Design review of a helical minibinder against a secreted protein

This site asks a binder to cover nonpolar methionine, valine and alanine side chains while accommodating the hydroxyls, charges and backbone groups around them. The target is a secreted protein, or possibly one domain of it, and the site spans strands and loops. Every structure and binding outcome here is computed, and none is measured.

Target sequence: MRRRAAAAVTAAAALALAGCGGADSGGGAELSVGSAYMPQPVSDMAAGFLTITNDGGTADRLTSVSSDAAGEVTVHETVDGAMRQAESLDIPAHGSLVLESGGNHLMFEQLKRKPKQGQKVSVELRFDRSDPVTVEIPVKSATYVPKTGH

Starting binder: QDVFEDLFRYLREVFGDEAAERLVDLILLYFIIYGPDMSPEDFIVFLQRLMDHMRRNGIDDPERLRRFRRAMIEFYILYRREIREEQEEEQ

A model of the two together, with the target as the first chain:
């Protein structure tokens, strides 16, 4: 805007605030969730997989998961081919936390209903730094394995 | 789908009681989580450890263990075939 002195001063002040917009939003964790799926369960227990991407400059941590579809949802890691419940999983700055077959995963217990392929299960992810995120997890066949881009 | 339901029914027959129900659920869940990446060698090691656990906990009749081993091997073969077919459909 080529306004005279008053407009230039106002524009400069506004640009100073706007100039920090991207940097201000990037000062914390910036989480997004993708690649979510649940293999169709055959019992009252199920596995869940997803990827949490952090585009921000501050690390975060996944600390708990809950769902109205289950009595309990827990976070697990894989150590020497065995699952172990974890209290939290790190989400590095400018990186990702990957929950995938053969690796880290969600475990659902006491499912209220056994969801079928084509349905979705809602979960709430809670973090150390970021606000909670709700994810709709699509149910896939029990033998489904994603091919690429995990 | 039918493969896991058949396995569930069979495992419930083998282990029999409500106290073993969680073990059956965990066996099924283990294959859902790890099965896609499970080599035949990994499967045999898992099966040996599982059968050793069964022996230590009173399921030690040799005929029952042979039937269990055979059923688990048949399940693994069918399961791996179904995964391969699923992947071919996805391209």
């Amino acid at each position: 805007m080529r306004r005279r002195a008053a407009a230039a001063v106002t524009a400069a002040a506004a640009l100073a605030l706007a100039g920090c917009g991207g940097a201000d939003s990037g000062g914390g964790a910036e989480l997004s969730v993708g690649s979510a799926y649940m293999p169709q369960p055959v019992s009252d227990m199920a596995a869940g997989f997803l990827t949490i991407t952090n585009d921000g400059g501050t690390a975060d941590r996944l600390t708990s998961v809950s769902s109205d579809a289950a009595g309990e949802v827990t976070v697990h890691e894989t150590v020497d081919g065995a699952m172990r419940q974890a209290e939290s999983l790190d989400i590095p700055a400018h990186g990702s936390l990957v929950l995938e077959s053969g690796g880290n995963h969600l475990m659902f217990e006491q499912l209220k209903r056994k969801p079928k392929q084509g349905q979705k299960v809602s979960v709430e992810l809670r973090f150390d730094r970021s606000d909670p995120v709700t994810v709709e997890i699509p149910v896939k066949s029990a033998t489904y394995v994603p091919k690429t881009g995990h | 789908q039918d493969v896991f339901e058949d396995l569930f029914r069979y495992l419930r027959e083998v282990f029999g009681d409500e106290a073993a129900e969680r073990l059956v659920d965990l066996i099924l869940l283990y294959f859902i989580i790890y099965g896609p990446d499970m080599s035949p060698e990994d499967f045999i090691v898992f099966l040996q450890r599982l059968m050793d656990h069964m022996r230590r906990n009173g399921i030690d009749d040799p005929e029952r263990l042979r039937r269990f081993r055979r059923a688990m091997i048949e399940f693994y073969i069918l399961y791996r075939r179904e995964i391969r077919e699923e992947q071919e459909e996805e391209q």

The binder's helix 2 lies across the target's strands, with Leu26 and Leu29 on target Met45 and Arg22 forming a salt bridge with target Glu109. Helix 1 meets target Val42, and helix 4 follows the target loop from Ser141 to Lys147. Each mutant is built from and compared with the reference, the best design so far. All edits are to the binder.

1. The F4L mutant's predicted grip is far looser than the starting design's. Phe4, in helix 1, rests against target Val42 and Ala142, and leucine may be too small to bridge those two loops. The mutant cannot be placed reliably on the target, so its contacts are unknown.

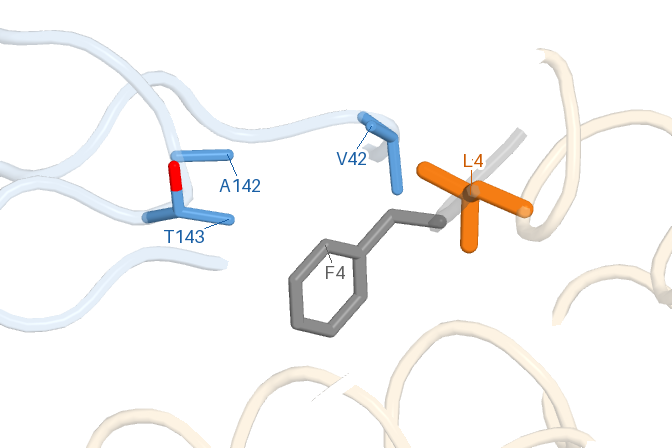
F4L beside target Val42, Ala142 and Thr143, with the old side chain gray, the new one orange and target residues blue. In every panel, a dashed line is a polar contact in that particular model; the text counts only contacts that most of the models share.

2. With F4I/I32A/D37P/E88L, the binder likely ranks far below the reference. The edits remove the Phe4 ring and shorten Ile32, which covers target Pro39 from helix 2. Loop residue Asp37 only grazes the target, and Glu88 has no lasting contact. No dependable pose emerges, and lost packing is a plausible cause that cannot be assigned to one edit.

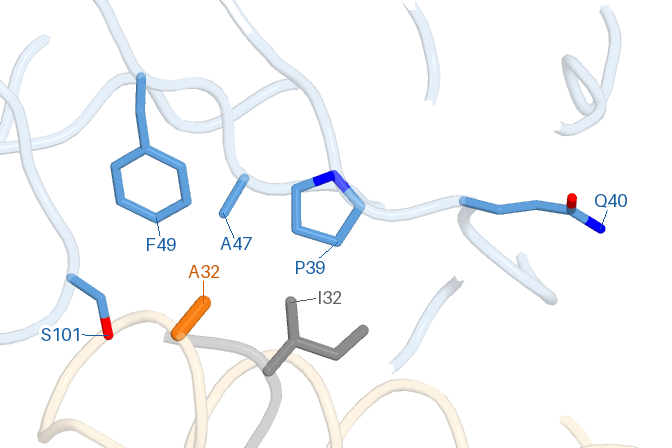
I32A near target Pro39, Gln40, Ala47, Phe49 and Ser101.

3. For L23Q, the prediction is much better binding, and this mutant becomes the reference. Neither leucine nor glutamine at this helix 2 position steadily touches the target, although binder Phe8 gains contact with target Val42 and Ser43. The helices may settle differently, but direct contacts do not explain the gain.

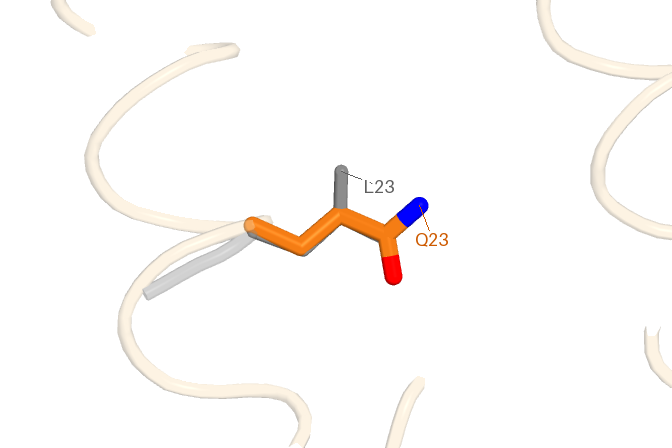
L23Q, with no target residue close enough to draw.

4. E90R has essentially no effect on predicted binding and is not kept. Near the end of helix 4, arginine lies against target Tyr144 as glutamate does. It adds a hydrogen bond to the backbone of target Val145, without evident benefit.

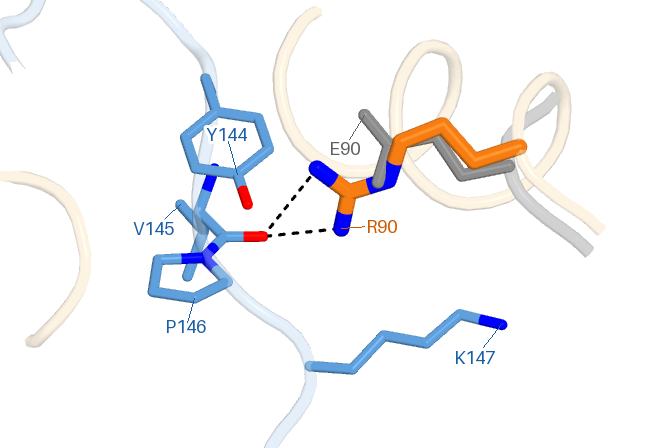
E90R alongside target Tyr144, Val145, Pro146 and Lys147.

5. The E82A mutant's modelled grip is looser than the reference's. Glu82, in helix 4, leans on target Thr143, which alanine scarcely reaches. Binder Phe8 also leaves target Val42, so reduced packing at both places may account for the loss.

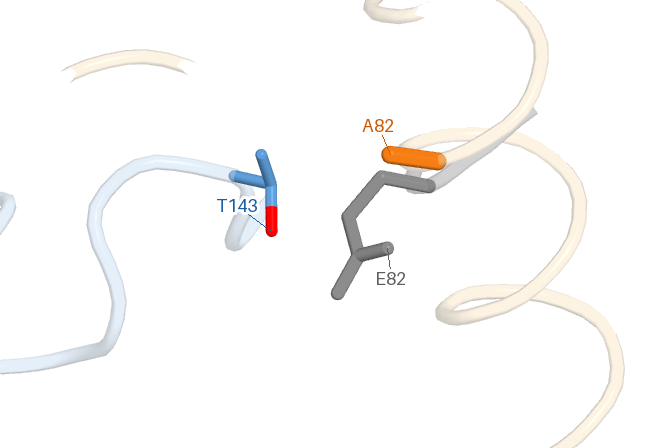
E82A next to target Thr143.

6. With L28Y, the binder is expected to rank far below the reference. Leu28, in helix 2, contacts target Val42. Tyrosine keeps that contact, reaches target Pro41 and hydrogen-bonds to the backbone of target Gln40. However, binder Glu5 and Phe8 lose contacts and the Arg22 salt bridge breaks, suggesting that the larger ring shifts the interface.

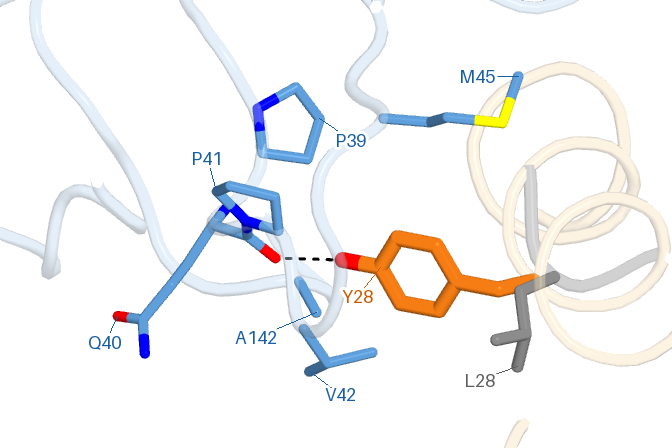
L28Y among target Pro39, Gln40, Pro41 and Val42.

7. For D25M/L29Q/E82Q/E90V, computed binding worsens greatly. Met25 removes a like-charge pairing with target Asp44 but forfeits the hydrogen bond to target Ser43. Gln29 puts an amide against target Met45, Ala46 and Met107, probably a poor match, and loses target Ala47. Gln82 still touches target Thr143, while Val90 leaves target Tyr144. The individual costs cannot be separated.

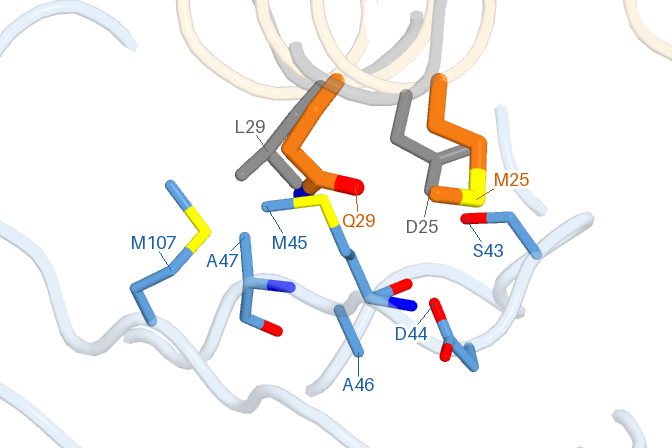
L29Q and D25M by target Ser43, Asp44, Met45, Ala46, Ala47 and Met107.

8. F8M leaves predicted binding about the same and is not kept. Phe8, in helix 1, covers target Val42 and Ser43, whereas methionine only brushes Val42. Binder Asp25 also trades its hydrogen bond to target Ser43 for simple contact. The ring appears dispensable here.

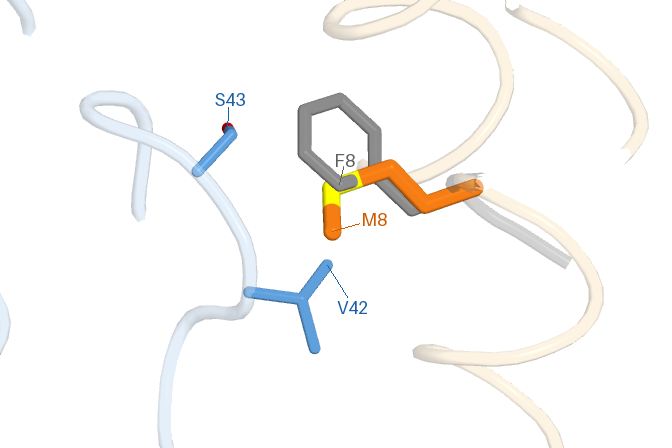
F8M beside target Val42 and Ser43.

9. The E90D mutant's predicted grip is about as tight as before, and Glu90 stays. The shorter aspartate exchanges contact with target Tyr144 for packing and a backbone hydrogen bond with target Lys147, while binder Ile83 leaves target Thr143. This helix end seems to accept several arrangements.

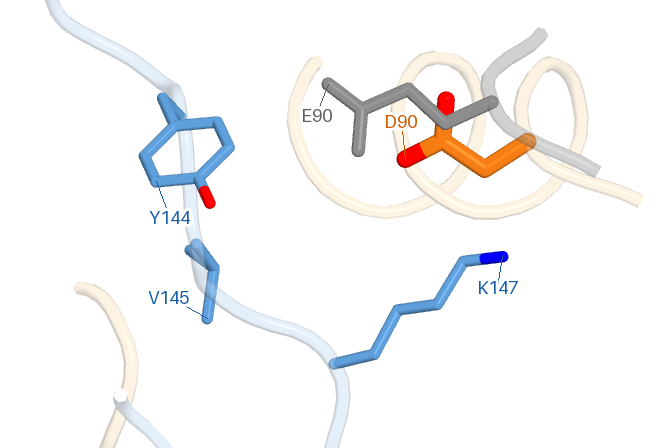
E90D near target Tyr144, Val145 and Lys147.

10. With F4H/E82H/E86Q/Q91D, the binder likely falls far below the reference. His4 keeps target Ala142 but loses Val42, and His82 and Asp91 make no stable contact. Glu86 hydrogen-bonds to target Ser141 and Thr143, whereas Gln86 bonds only to the Thr143 backbone. Both lost packing and lost polar pairing may contribute.

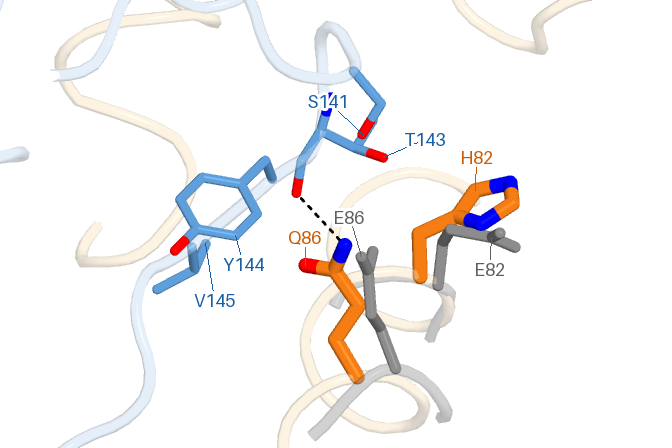
E86Q and E82H by target Ser141, Thr143, Tyr144 and Val145, with the old binder laid onto the new pose.

11. For Y34V, the prediction is much worse binding. Tyr34, in helix 2, hydrogen-bonds to target Thr78 and sits against it and target Gly102. Valine hardly reaches either, probably lacking both the necessary length and a hydroxyl. A new contact between binder Ile33 and target Met83 does not compensate.

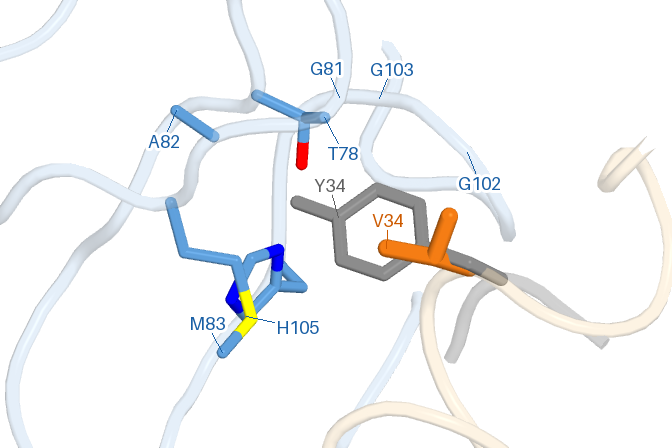
Y34V near target Thr78, Met83, Gly102 and His105.

12. L29V/R49K/E82A/E90Q improves predicted binding, and all four edits join L23Q in the reference. Val29 stays on target Met45, Ala46 and Met107 but gives up Ala47. Position 49, in helix 3, remains off the interface, and Ala82 touches target Thr143. Gln90 keeps target Tyr144 and adds Lys147, and both it and binder Gln87 hydrogen-bond to the backbone of target Val145. Better seating of helix 4 may explain the gain, but no edit can take sole credit, and E82A alone is unfavorable.

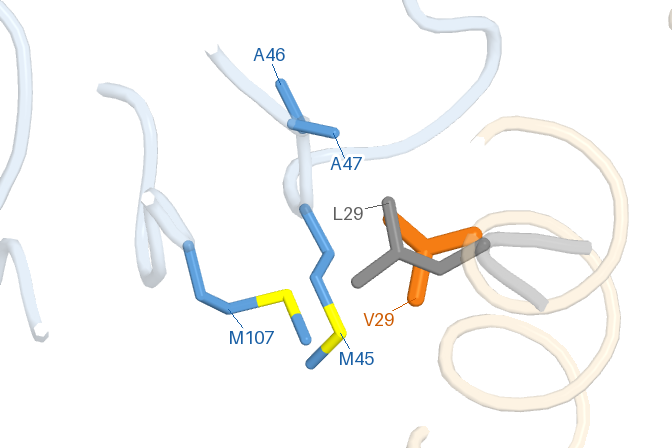
L29V against target Met45, Ala46, Ala47 and Met107.

13. The F8M/V29R/I83Q/Q90D mutant's computed grip is far looser, and its placement is uncertain. Arginine would bring charge into the nonpolar patch under Val29, and Gln83 replaces an isoleucine resting on target Thr143 and Val145. These are the likelier causes, since Met8 and Asp90 are each tolerated in the earlier reference.

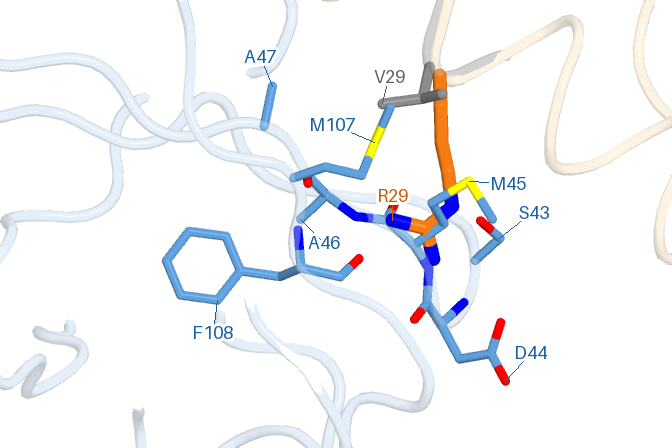
V29R near target Met45, Ala46 and Met107, with the mutant laid onto the earlier design's pose.

14. With F8W/Y30I/A82K/E86D, the binder likely ranks below the reference. Trp8 and Lys82 retain contact with target Val42 and Thr143, respectively. Ile30 loses tyrosine's hydrogen bond to the backbone of target Gly81, and Asp86 keeps the bond to target Thr143 but loses those to Ser141 and Tyr144. Shorter reach at either position may matter.

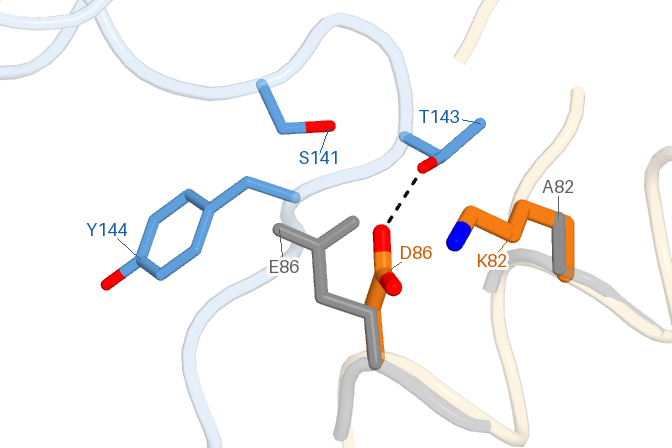
E86D and A82K beside target Ser141, Thr143 and Tyr144.

15. For L26R, modelled binding worsens sharply. Arginine still lies on target Met45, but charge probably suits that surface less well than leucine does. It may also repel binder Arg22, one turn away, which loses its salt bridge. Binder Phe8 loses a contact and Asp25 a hydrogen bond.

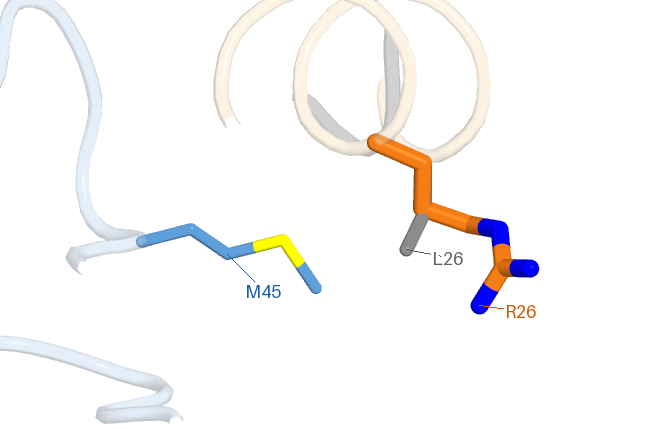
L26R against target Met45.

16. L50V weakens predicted binding. Neither side chain at this helix 3 position holds a target contact, yet binder Pro36 and Asp37 lose interactions with target Ser101, and Gln87 loses its bond to the backbone of target Pro146. Altered packing within the binder is a possible cause.

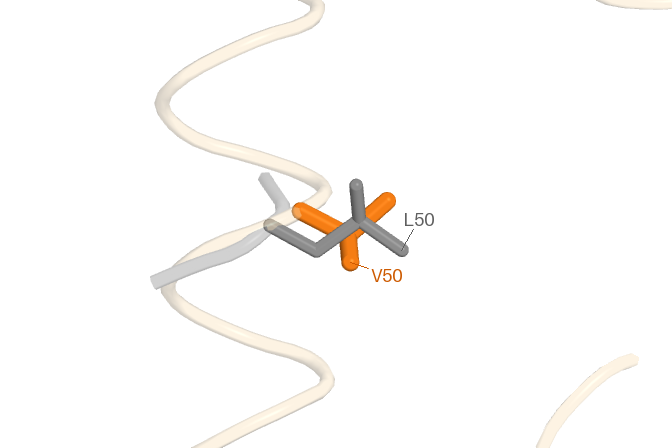
L50V, with no target residue near enough to show.

17. The Y30L mutant's predicted grip is far looser than before. Leucine at this helix 2 position touches target Met83 but cannot replace the hydrogen bond to the backbone of target Gly81. Other contacts shift too, but the same loss with Ile30 suggests that the tyrosine hydroxyl matters.

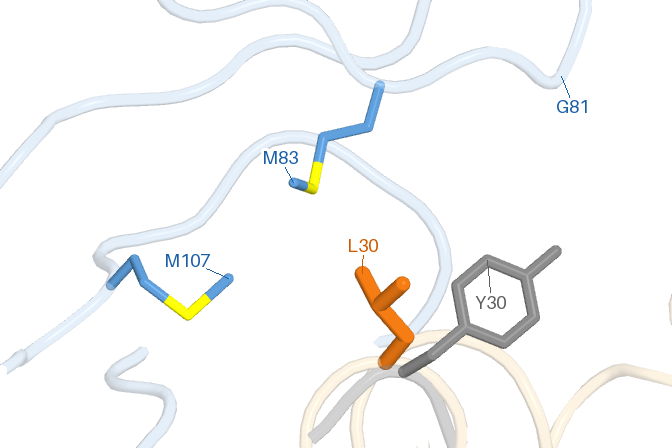
Y30L near target Gly81, Met83 and Met107.

18. With Y79A, the binder is expected to rank far below the reference. Tyr79, in helix 4, covers target Thr143, which alanine only skims. Binder Asp25, Ile32 and Pro36 also lose interactions while Tyr30 and Ile33 gain others, suggesting that the ring helps set the overall pose.

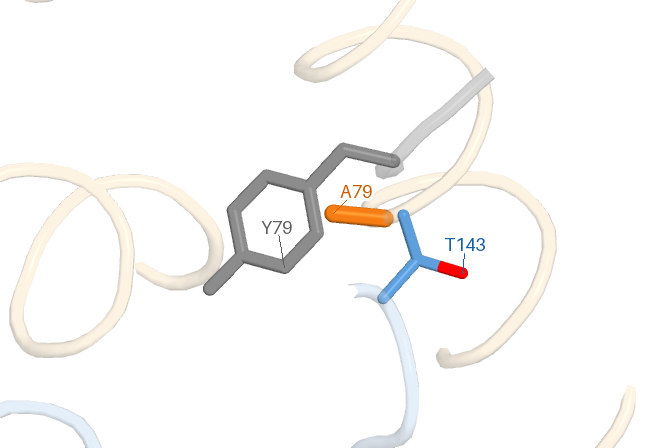
Y79A beside target Thr143, with the old binder laid onto the new pose.

The best design is mutant 12, which carries L23Q/L29V/R49K/E82A/E90Q. It is predicted to bind far better than the start, with a confidently modelled interface.

Final sequence: QDVFEDLFRYLREVFGDEAAERQVDLILVYFIIYGPDMSPEDFIVFLQKLMDHMRRNGIDDPERLRRFRRAMIEFYILYRRAIREEQEEQQ

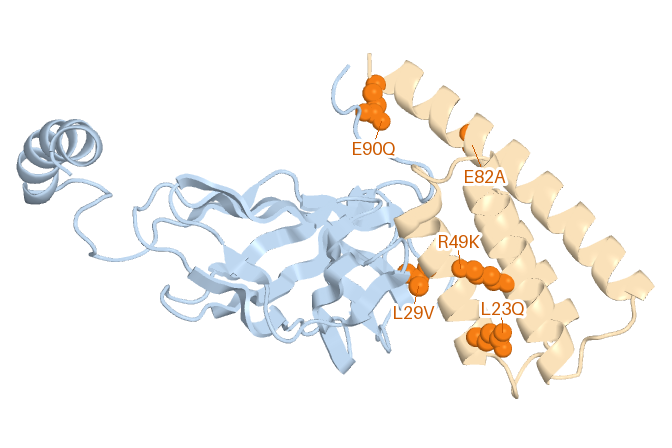
The whole final complex, with the target pale blue, the binder pale orange and side chains that differ from the start as orange spheres.

The predictions favor a nonpolar center on the binder: Leu26 and a compact aliphatic residue at 29 over target Met45, with Phe4 and Leu28 on target Val42. Around it, they favor side chains long enough to make hydrogen bonds: Tyr30 to target Gly81, Tyr34 to target Thr78 and, judging only from combined edits, Glu86 to target Ser141 and Thr143. They also favor the Tyr79 ring on target Thr143, and Gln23 and Leu50 away from direct contact. Binder positions 8 and 90 tolerate some variety. The predictions argue against charge or polarity over target Met45, extra bulk at binder position 28, and smaller aliphatic replacements for the binder's rings at 4, 30, 34 and 79.